# Mutating a nanobody against a Clostridium ATP cone domain

The target is an ATP cone domain from Clostridium.

Target sequence: MKEKRGRVHMRVVKRNGKFEDFQIQKLERSIKNSASDINIVFNNSDIKLLCNEIMKELSVACKDNDLTSSYEIVGVTLSVLKNNNFGKVINSYLGI

Starting nanobody, numbered sequentially along the chain: QVQLQESGGGLVQPGGSLRLSCAASGFTFSSYGMSWVRQAPGEGREWVSDIIPSGSSTFYADSVKGRFTIARDNVKNTLYLLMDSLKSDDTAVYYCARWDFEDDDGYKPGLHWGQGTQVTVSS

Predicted starting complex, target first:
């Protein structure tokens, strides 16, 4: 019951101190676009698995409260991408 | 003016250790996430490690996890990379970079780069 409402319950503190709801679909789009920029196409199942792993890692990091930051989201994303052998996508995602 | 200056590189034998430093000026260092990125000769750049503004969360590429430690001193405005158990594959120019979140579309940073410091692991 409460899991449906808490699916995107995590909040993000921005650099300016303002809070907003974390939107996994924005991160998914950024990863897909970064891959597309270097002619790498994720199939839908691979991108969903990556995003699920990212959400799992973020949930573990935020276990004391439902708060994360843009910096923590990026750090987890890079770690997950590297661990799954998508190093070239990391470079595009960071603009390196 | 934002400035990032790396130092501490050099020639070291396999299995050795080095500590890289990145002195930051021209911005509020404690408000920004930071990265180490490296580039081996003739290769593209490779992400190595990240640290959030407070220093409480750190992230590593699998290739360096357990061997490298990222840290920051927000009083001295300095980023560090402690490198242990160095291998020949670690030979690269190491850059520190500051994260800029000016992108409203998603959690994708821009980077402001330092000048780099050379690390050479060779017997």
């Amino acid at each position: 019951m409460k899991e449906k409402r808490g699916r995107v319950h995590m909040r993000v503190v921005k650099r300016n101190g303002k809070f907003e709801d974390f939107q996994i679909q924005k991160l998914e789009r950024s990863i897909k676009n970064s891959a597309s920029d270097i002619n790498i196409v994720f199939n839908n199942s691979d991108i969903k698995l990556l995003c699920n792993e990212i959400m799992k890692e973020l949930s573990v990091a935020c276990k004391d409260n439902d708060l994360t930051s843009s910096y923590e989201i990026v750090g987890v994303t890079l770690s997950v991408l590297k661990n799954n052998n998508f190093g070239k996508v990391i470079n595009s995602y960071l603009g390196i | 003016q934002v400035q990032l200056q790396e130092s501490g590189g050099g020639l070291v034998q396999p299995g050795g250790s080095l500590r890289l430093s990145c002195a930051a000026s021209g911005f509020t260092f404690s408000s920004y996430g930071m990265s180490w990125v490296r580039q081996a000769p003739g290769e593209g750049r490779e992400w190595v490690s990240d640290i959030i503004p407070s220093g409480s969360s750190t992230f590593y590429a699998d290739s360096v996890k357990g061997r490298f430690t990222i840290a920051r001193d927000n009083v001295k405005n300095t980023l560090y990379l402690l490198m242990d158990s160095l291998k020949s594959d670690d030979t690269a120019v190491y850059y520190c970079a500051r994260w800029d979140f000016e992108d409203d579309d998603g959690y994708k940073p821009g980077l402001h780069w330092g000048q780099g410091t050379q690390v050479t692991v060779s017997s």

Every structure and every change in binding below comes from computation, not from measurement.

## 1. Y107->V

Following Y107->V in CDR3, how does the binder compare in predicted binding with the starting design, the first template?

Result: It is predicted to bind worse, so the template stays.

The binder's Y107 lies against target V12, F22, L27 and I73, hydrogen-bonds to the backbone of Q23, and bonds through its own backbone to Y93. Valine contacts only target K26, and binder Y32 also stops resting on target R15. A short, branched side chain probably cannot reach across this largely hydrophobic patch.

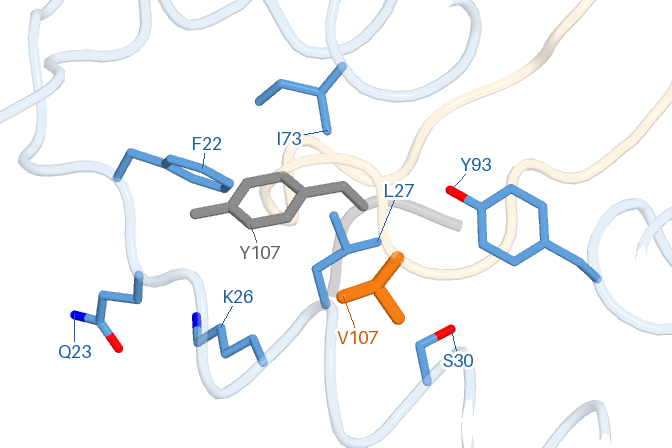
Y107->V, with the old side chain in gray, the new one in orange, and target residues including F22, K26 and L27 in blue. Throughout, dashed lines are the polar contacts of just the one model drawn; the text goes by what most predictions agree on, which may be fewer bonds.

## 2. G33->Y

Is G33->Y in CDR1 predicted to favour binding or disfavour it?

Result: It strongly disfavours predicted binding, and G33 is retained.

The binder's G33 only grazes target Y71. With tyrosine there, the complex cannot be modelled reliably, leaving no new contacts to inspect. One possibility is that a large ring has no room where glycine sits beside the target.

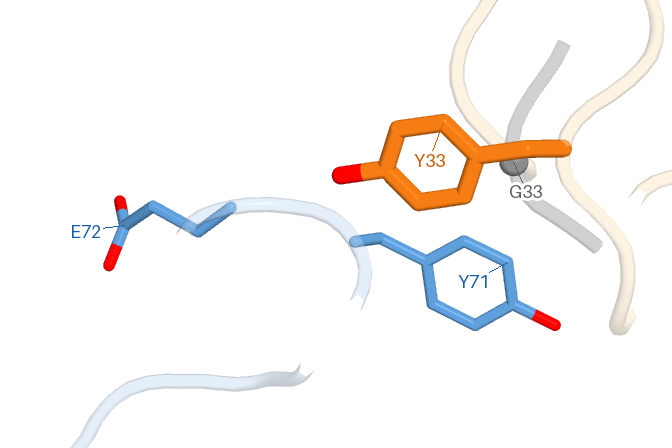
G33->Y, shown with target Y71 and E72.

## 3. Y107->W

Does Y107->W in CDR3 raise, lower or preserve predicted binding?

Result: It lowers predicted binding, and the template is unchanged.

Tryptophan keeps tyrosine's hydrophobic partners, extends over target E20, Q23 and K26, and hydrogen-bonds to E20. However, the bond to the target's Q23 backbone disappears, as does one from the binder's R45 backbone to target N91. The broader contact apparently fails to make up for these losses.

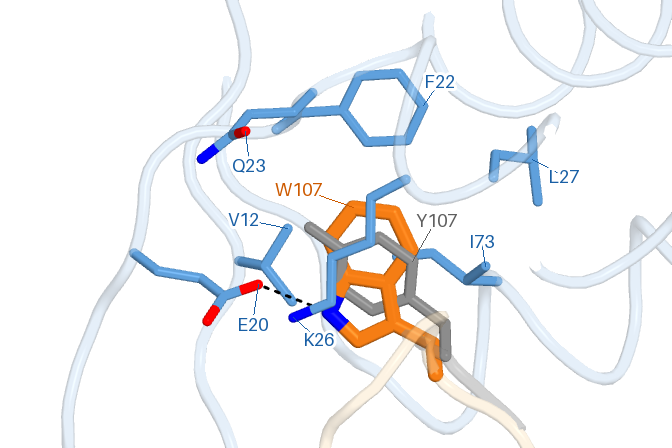
Y107->W among target residues including E20, F22, Q23 and L27.

## 4. F59->K

After F59->K in CDR2, how is the binder expected to compare with the template?

Result: It is expected to bind far worse, so the mutation is dropped.

The binder's F59 rests against target G75 and V76, whereas the lysine variant has no dependable modelled arrangement. Lysine removes the ring and may bring a positive charge near target K82, though repulsion is only a guess without a reliable structure.

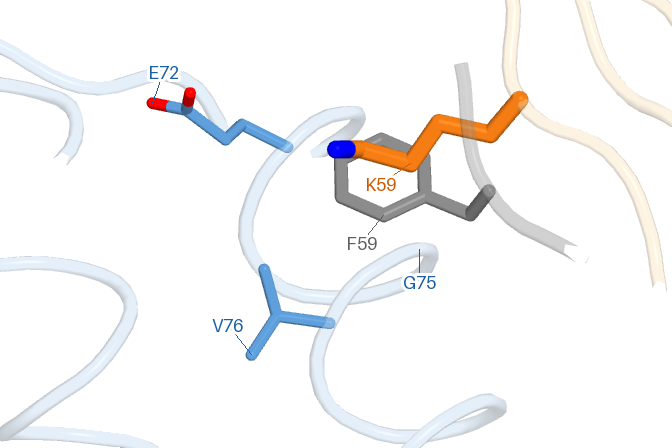
F59->K, shown with target E72, G75 and V76.

## 5. I52->T

Does I52->T in CDR2 favour or disfavour computed binding?

Result: It disfavours computed binding, and I52 stays.

The binder's I52 leans on the ring of target Y71, while threonine finds no lasting contact. Binder F59 also loses touch with target V76, although binder E102 gains a salt bridge to target R15. The smaller, more polar side chain seems to give up nonpolar contact that the new charge pair cannot replace.

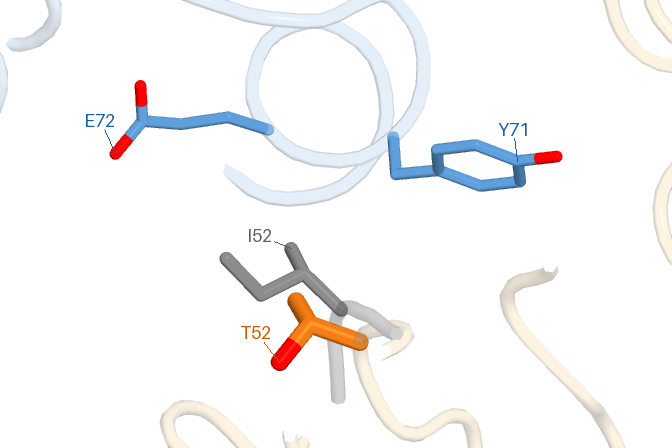
I52->T, shown with target Y71 and E72.

## 6. G106->Q

Is G106->Q in CDR3 expected to raise, lower or preserve binding?

Result: It is expected to raise binding, and this variant becomes the template.

Glycine only brushes target K26 and S30. Glutamine lies against target V12, K14 and S70 and hydrogen-bonds to S70. Further hydrogen bonds join the binder's D103 backbone to target K14, and binder K108 to the backbone of target Y93. The gain may come from an amide suited to this partly polar surface, from a resettling of the loop, or both.

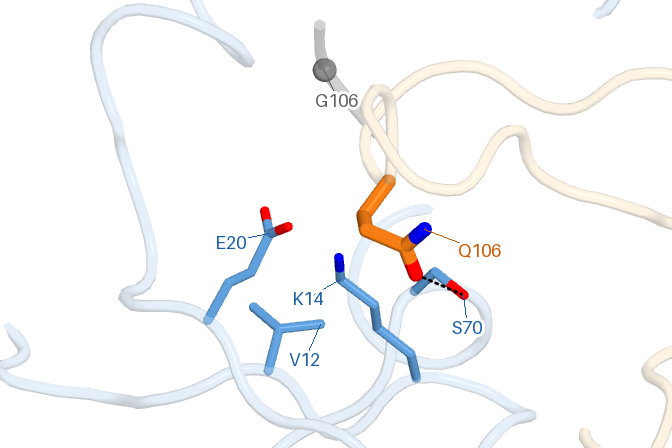
G106->Q, with the old binder overlaid on the new pose beside target V12, K14, E20 and S70.

## 7. F59->E

Following F59->E in CDR2, how does predicted binding compare with that of the template?

Result: The binder is predicted to bind better, and the template now carries G106->Q + F59->E.

Position 59 trades the ring's contacts with target G75 and V76 for a hydrogen bond to S79 and a salt bridge to K82. Charge complementarity is a plausible reason, and it fits the opposite outcome with lysine.

Nonpolar contacts shift too. Binder Y32, D50 and L111 gain contact with target Y71, L78 and I96 respectively, while binder I52, W47 and R45 lose contact with those same residues.

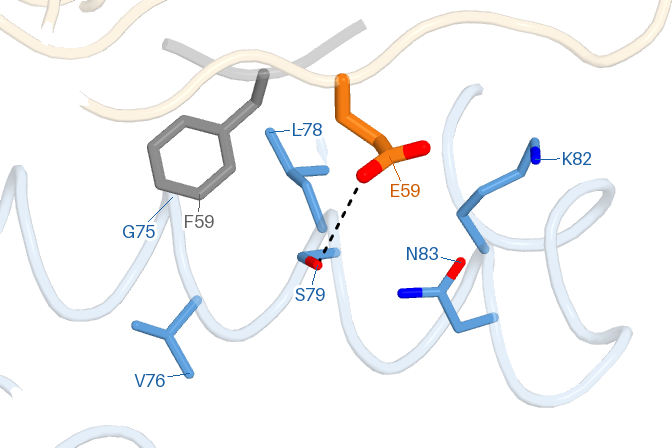
F59->E among target residues including G75, V76, S79 and K82.

## 8. Q106->Y

Does the prediction have Q106->Y in CDR3 favouring binding or disfavouring it?

Result: It disfavours predicted binding, so Q106 remains.

In the current template's model, binder Q106 has shifted and only skims target K26, L27, R29 and S30. Tyrosine makes no consistent contact at all. A flexible amide may suit this loop better than a bulky ring, but such faint contacts explain little.

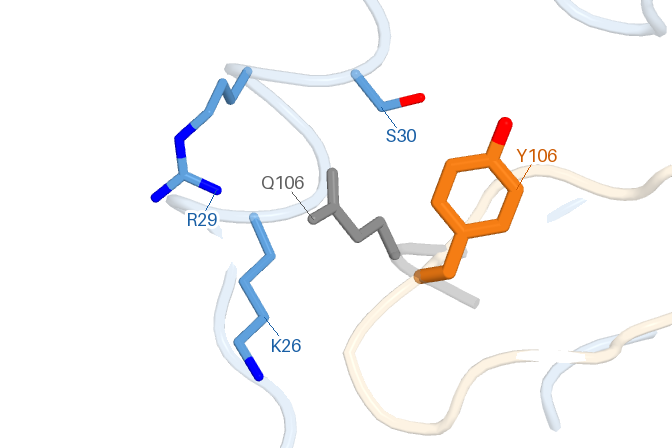
Q106->Y, shown with target K26, R29 and S30.

## 9. D50->L

Does D50->L in CDR2 raise, lower or preserve modelled binding?

Result: It roughly preserves modelled binding, and the template keeps D50.

Both side chains touch target L78. With leucine, binder D103 gains a salt bridge to target K14 and a hydrogen bond to N16, and binder Q106 meets target V12. Meanwhile binder Y32 leaves target Y71, and binder L111 leaves target L94. Leucine looks the more natural partner for a hydrophobic residue, but the gains and losses may cancel.

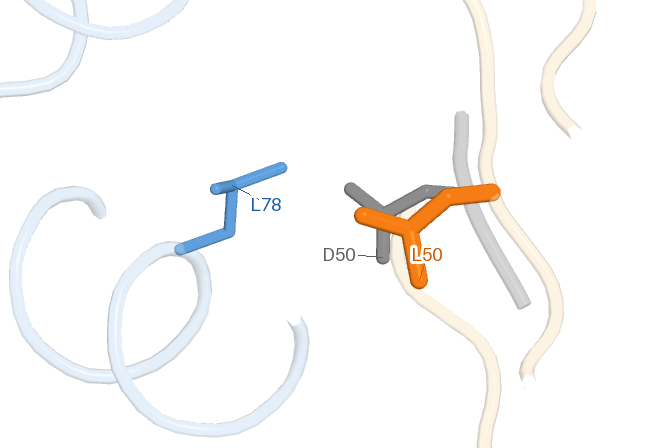
D50->L, shown with target L78.

## 10. P109->N

With P109->N in CDR3, how does the binder's computed binding compare with the template's?

Result: It is computed to bind far worse, and the mutation is discarded.

The binder's P109 nestles against target V74, Y93 and L94. The asparagine variant cannot be placed on the target with any certainty. Proline offers a nonpolar ring and restrains the backbone, and losing either property could matter here.

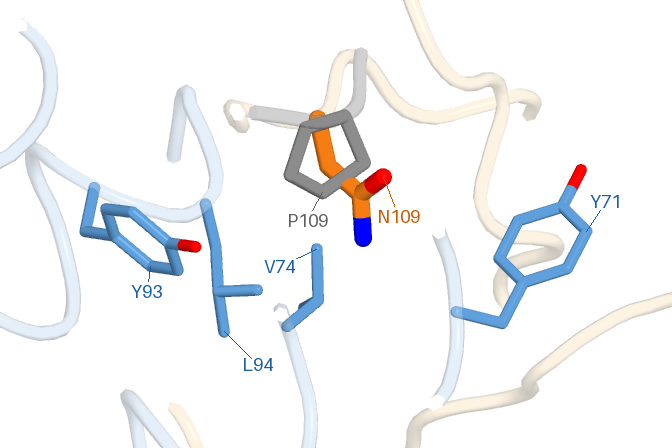
P109->N, shown with target Y71, V74, Y93 and L94.

## 11. Y107->Q

Is Y107->Q in CDR3 expected to favour binding or disfavour it?

Result: It is expected to disfavour binding heavily, so Y107 stays.

In this template, Y107 contacts target V12, F22, K26, L27 and I73, and hydrogen-bonds to E20 and the Q23 backbone. Glutamine retains only F22, L27 and the bond from its own backbone to target Y93. A new salt bridge between binder E102 and target R15 apparently does not compensate for the missing ring and hydroxyl.

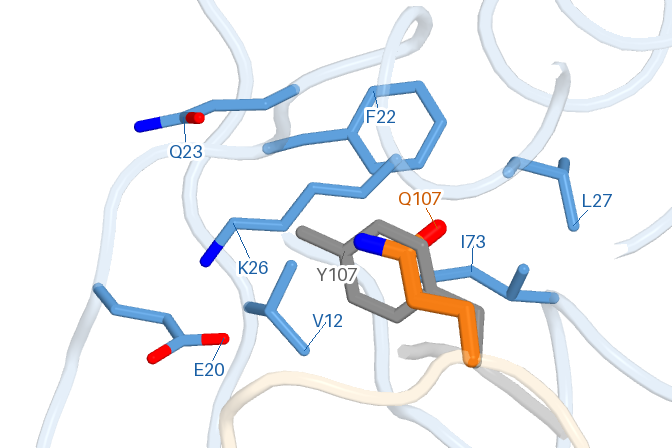
Y107->Q among target residues including V12, E20, F22 and L27.

## 12. Y107->L

Is binding predicted to rise, fall or hold steady with Y107->L in CDR3?

Result: It is predicted to fall, and the template stands.

Leucine keeps contact with target F22, K26, L27 and I73, along with the backbone bond to target Y93. It loses V12 and the hydrogen bonds to E20 and Q23. Hydrophobic bulk alone seems to do only part of tyrosine's job.

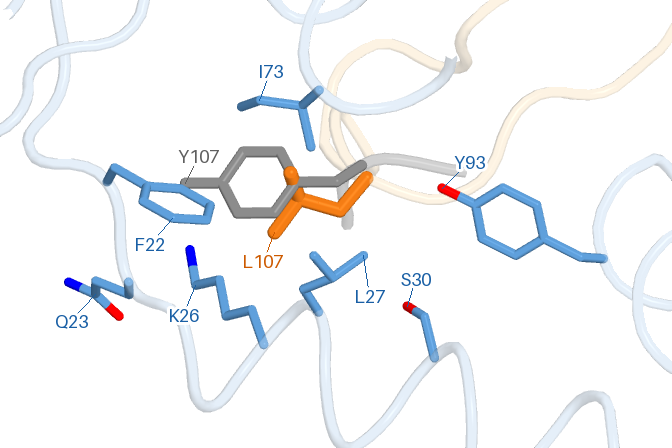
Y107->L among target residues including F22, K26, L27 and I73.

## 13. L111->Y

Following L111->Y in CDR3, how is the binder predicted to fare against the template?

Result: It is predicted to bind far worse, and L111 is kept.

Like leucine, tyrosine lies against target L94 and I96, and it adds a hydrogen bond to the L94 backbone. Elsewhere, binder S31, W47 and K108 gain contacts, while binder Y32, E59 and W99 lose packing against target Y71, K82 and L78 respectively. The larger ring may nudge the whole interface, but the contacts do not clearly explain so large a drop.

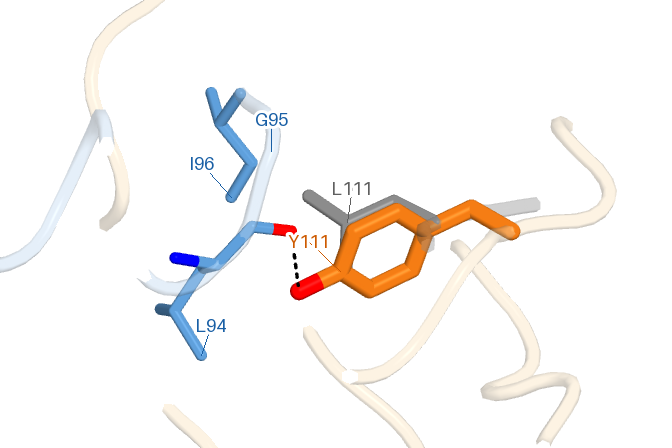
L111->Y, shown with target L94, G95 and I96.

## 14. L111->V

Does L111->V in CDR3 favour or disfavour modelled binding?

Result: It sharply disfavours modelled binding and is not carried forward.

Leucine reaches both target L94 and I96, whereas the shorter valine hardly reaches L94. Taken with the tyrosine result, this suggests that the spot selects for size and shape as well as hydrophobicity.

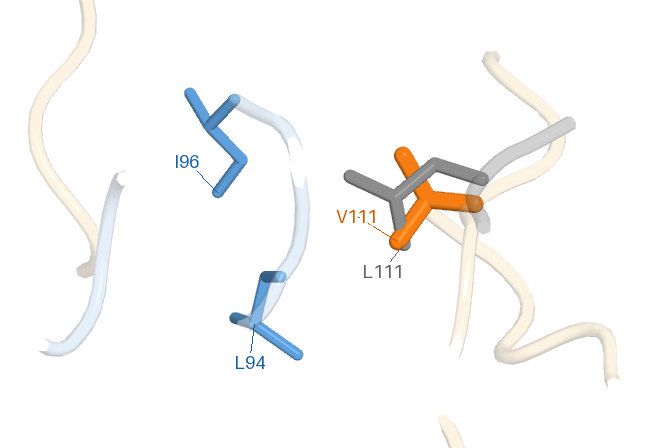
L111->V, shown with target L94 and I96.

## 15. Y107->E

Does Y107->E in CDR3 raise, lower or preserve computed binding?

Result: It lowers computed binding, leaving the template as it is.

Of tyrosine's interactions, only the backbone bond to target Y93 survives, and binder R98 now sits near the similarly charged target R15. A carboxylate is probably ill suited to the patch around target F22 and L27. The contacts do not explain why glutamine, which retains more of them, suffers the larger drop.

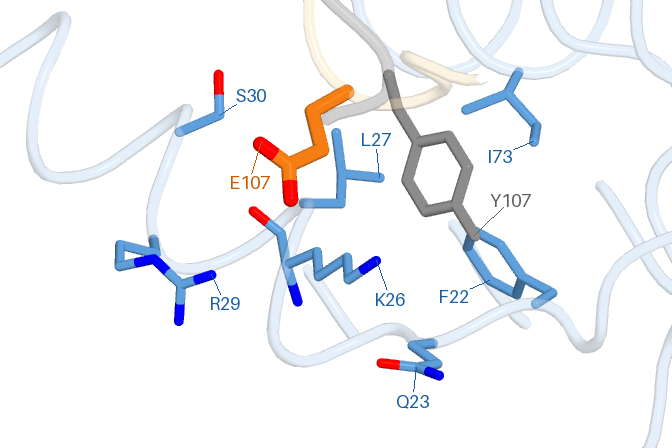
Y107->E among target residues including F22, K26, L27 and R29.

## 16. P109->G

After P109->G in CDR3, how does expected binding compare with that of the template?

Result: The binder is expected to bind far worse, so P109 remains.

Where proline sits against target V74, Y93 and L94, glycine makes only glancing contact with Y93, L94 and G95. New interactions appear between binder R45 and target I96, binder D100 and target R15, and the binder's D105 backbone and target R29. They seem unable to offset the lost ring and a presumably looser loop.

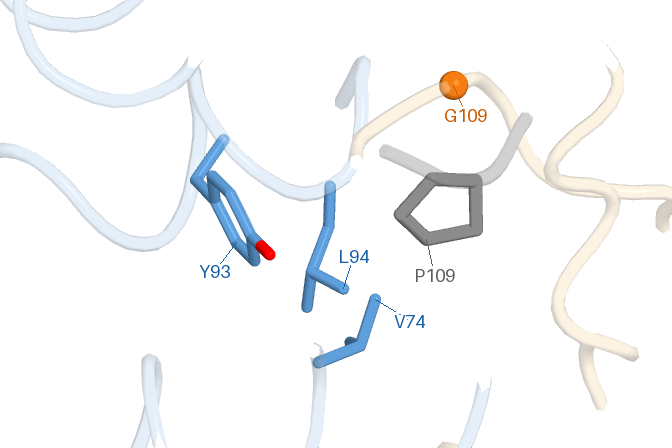
P109->G, shown with target V74, Y93 and L94.

## 17. P109->D

Is P109->D in CDR3 predicted to favour binding or disfavour it?

Result: It greatly disfavours predicted binding, and the template is unchanged.

No trustworthy model of the complex emerges. Aspartate would put a charge where proline meets target V74, Y93 and L94. Since neutral asparagine and glycine also fare badly, the loss of proline itself is the likelier common cause.

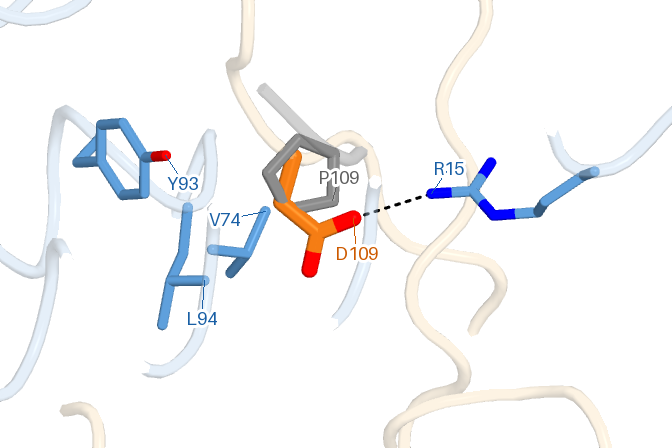
P109->D, shown with target R15, V74, Y93 and L94.

## 18. W99->I

Is W99->I in CDR3 expected to raise, lower or preserve binding?

Result: It is expected to raise binding, and the mutation joins the template.

The binder's W99 touches target Y71, V74 and L78. Isoleucine keeps only Y71 but adds a hydrogen bond to it through the binder's backbone. Binder W47, I52 and E59 gain contact with target L78, Y71 and G75 respectively. In exchange, binder Y32 leaves target Y71, E59 no longer lies against target K82, and Y107 loses its backbone bond to target Y93. The smaller side chain may let neighbouring residues settle closer to the target helix.

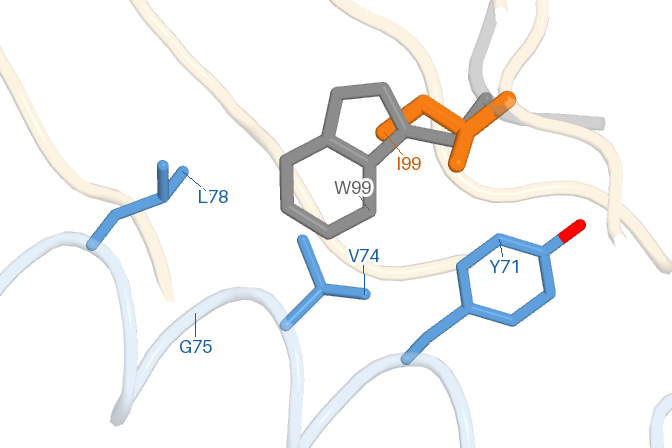
W99->I, shown with target Y71, V74, G75 and L78.

## The final design

The best design overall carries F59->E + W99->I + G106->Q. It is predicted to bind far better than the starting nanobody, and its interface is modelled with confidence.

Final sequence: QVQLQESGGGLVQPGGSLRLSCAASGFTFSSYGMSWVRQAPGEGREWVSDIIPSGSSTEYADSVKGRFTIARDNVKNTLYLLMDSLKSDDTAVYYCARIDFEDDDQYKPGLHWGQGTQVTVSS

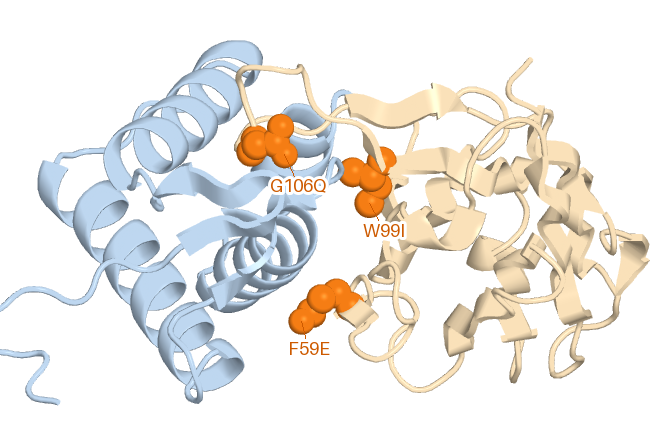
The whole final complex, with the target in pale blue, the binder in pale orange, and the side chains that differ from the start as orange spheres.

## What this target wants from a binder

The predictions favour a CDR3 closely fitted to the target's hydrophobic surfaces. Binder Y107 lays a ring against target F22 and L27 while hydrogen-bonding to the Q23 backbone. P109 supplies a compact, rigid contact with target V74, Y93 and L94, and L111 provides a medium-sized aliphatic side chain beside target I96. Every replacement tried at these positions lowers predicted binding.

Around target Y71, the predictions favour isoleucine at binder positions 52 and 99, and glycine over tyrosine at 33. Position 50, beside target L78, accepts aspartate or leucine. Binder F101 and the framework residues V37, W47 and W113 add nonpolar contacts, though no trial tests them.

Polar side chains are favoured at binder positions 106 and 59. Q106 hydrogen-bonds to target S70 in the final model, and E59 lies against target G75 and S79. The salt bridge to target K82 there comes from binder D62, so the preference may be for negative charge in that region more than for one particular pair.

The predictions argue against lysine at binder position 59, threonine at 52, tyrosine at 33, 106 or 111, shortening L111, and giving up Y107 or P109, even when the replacement brings new contacts.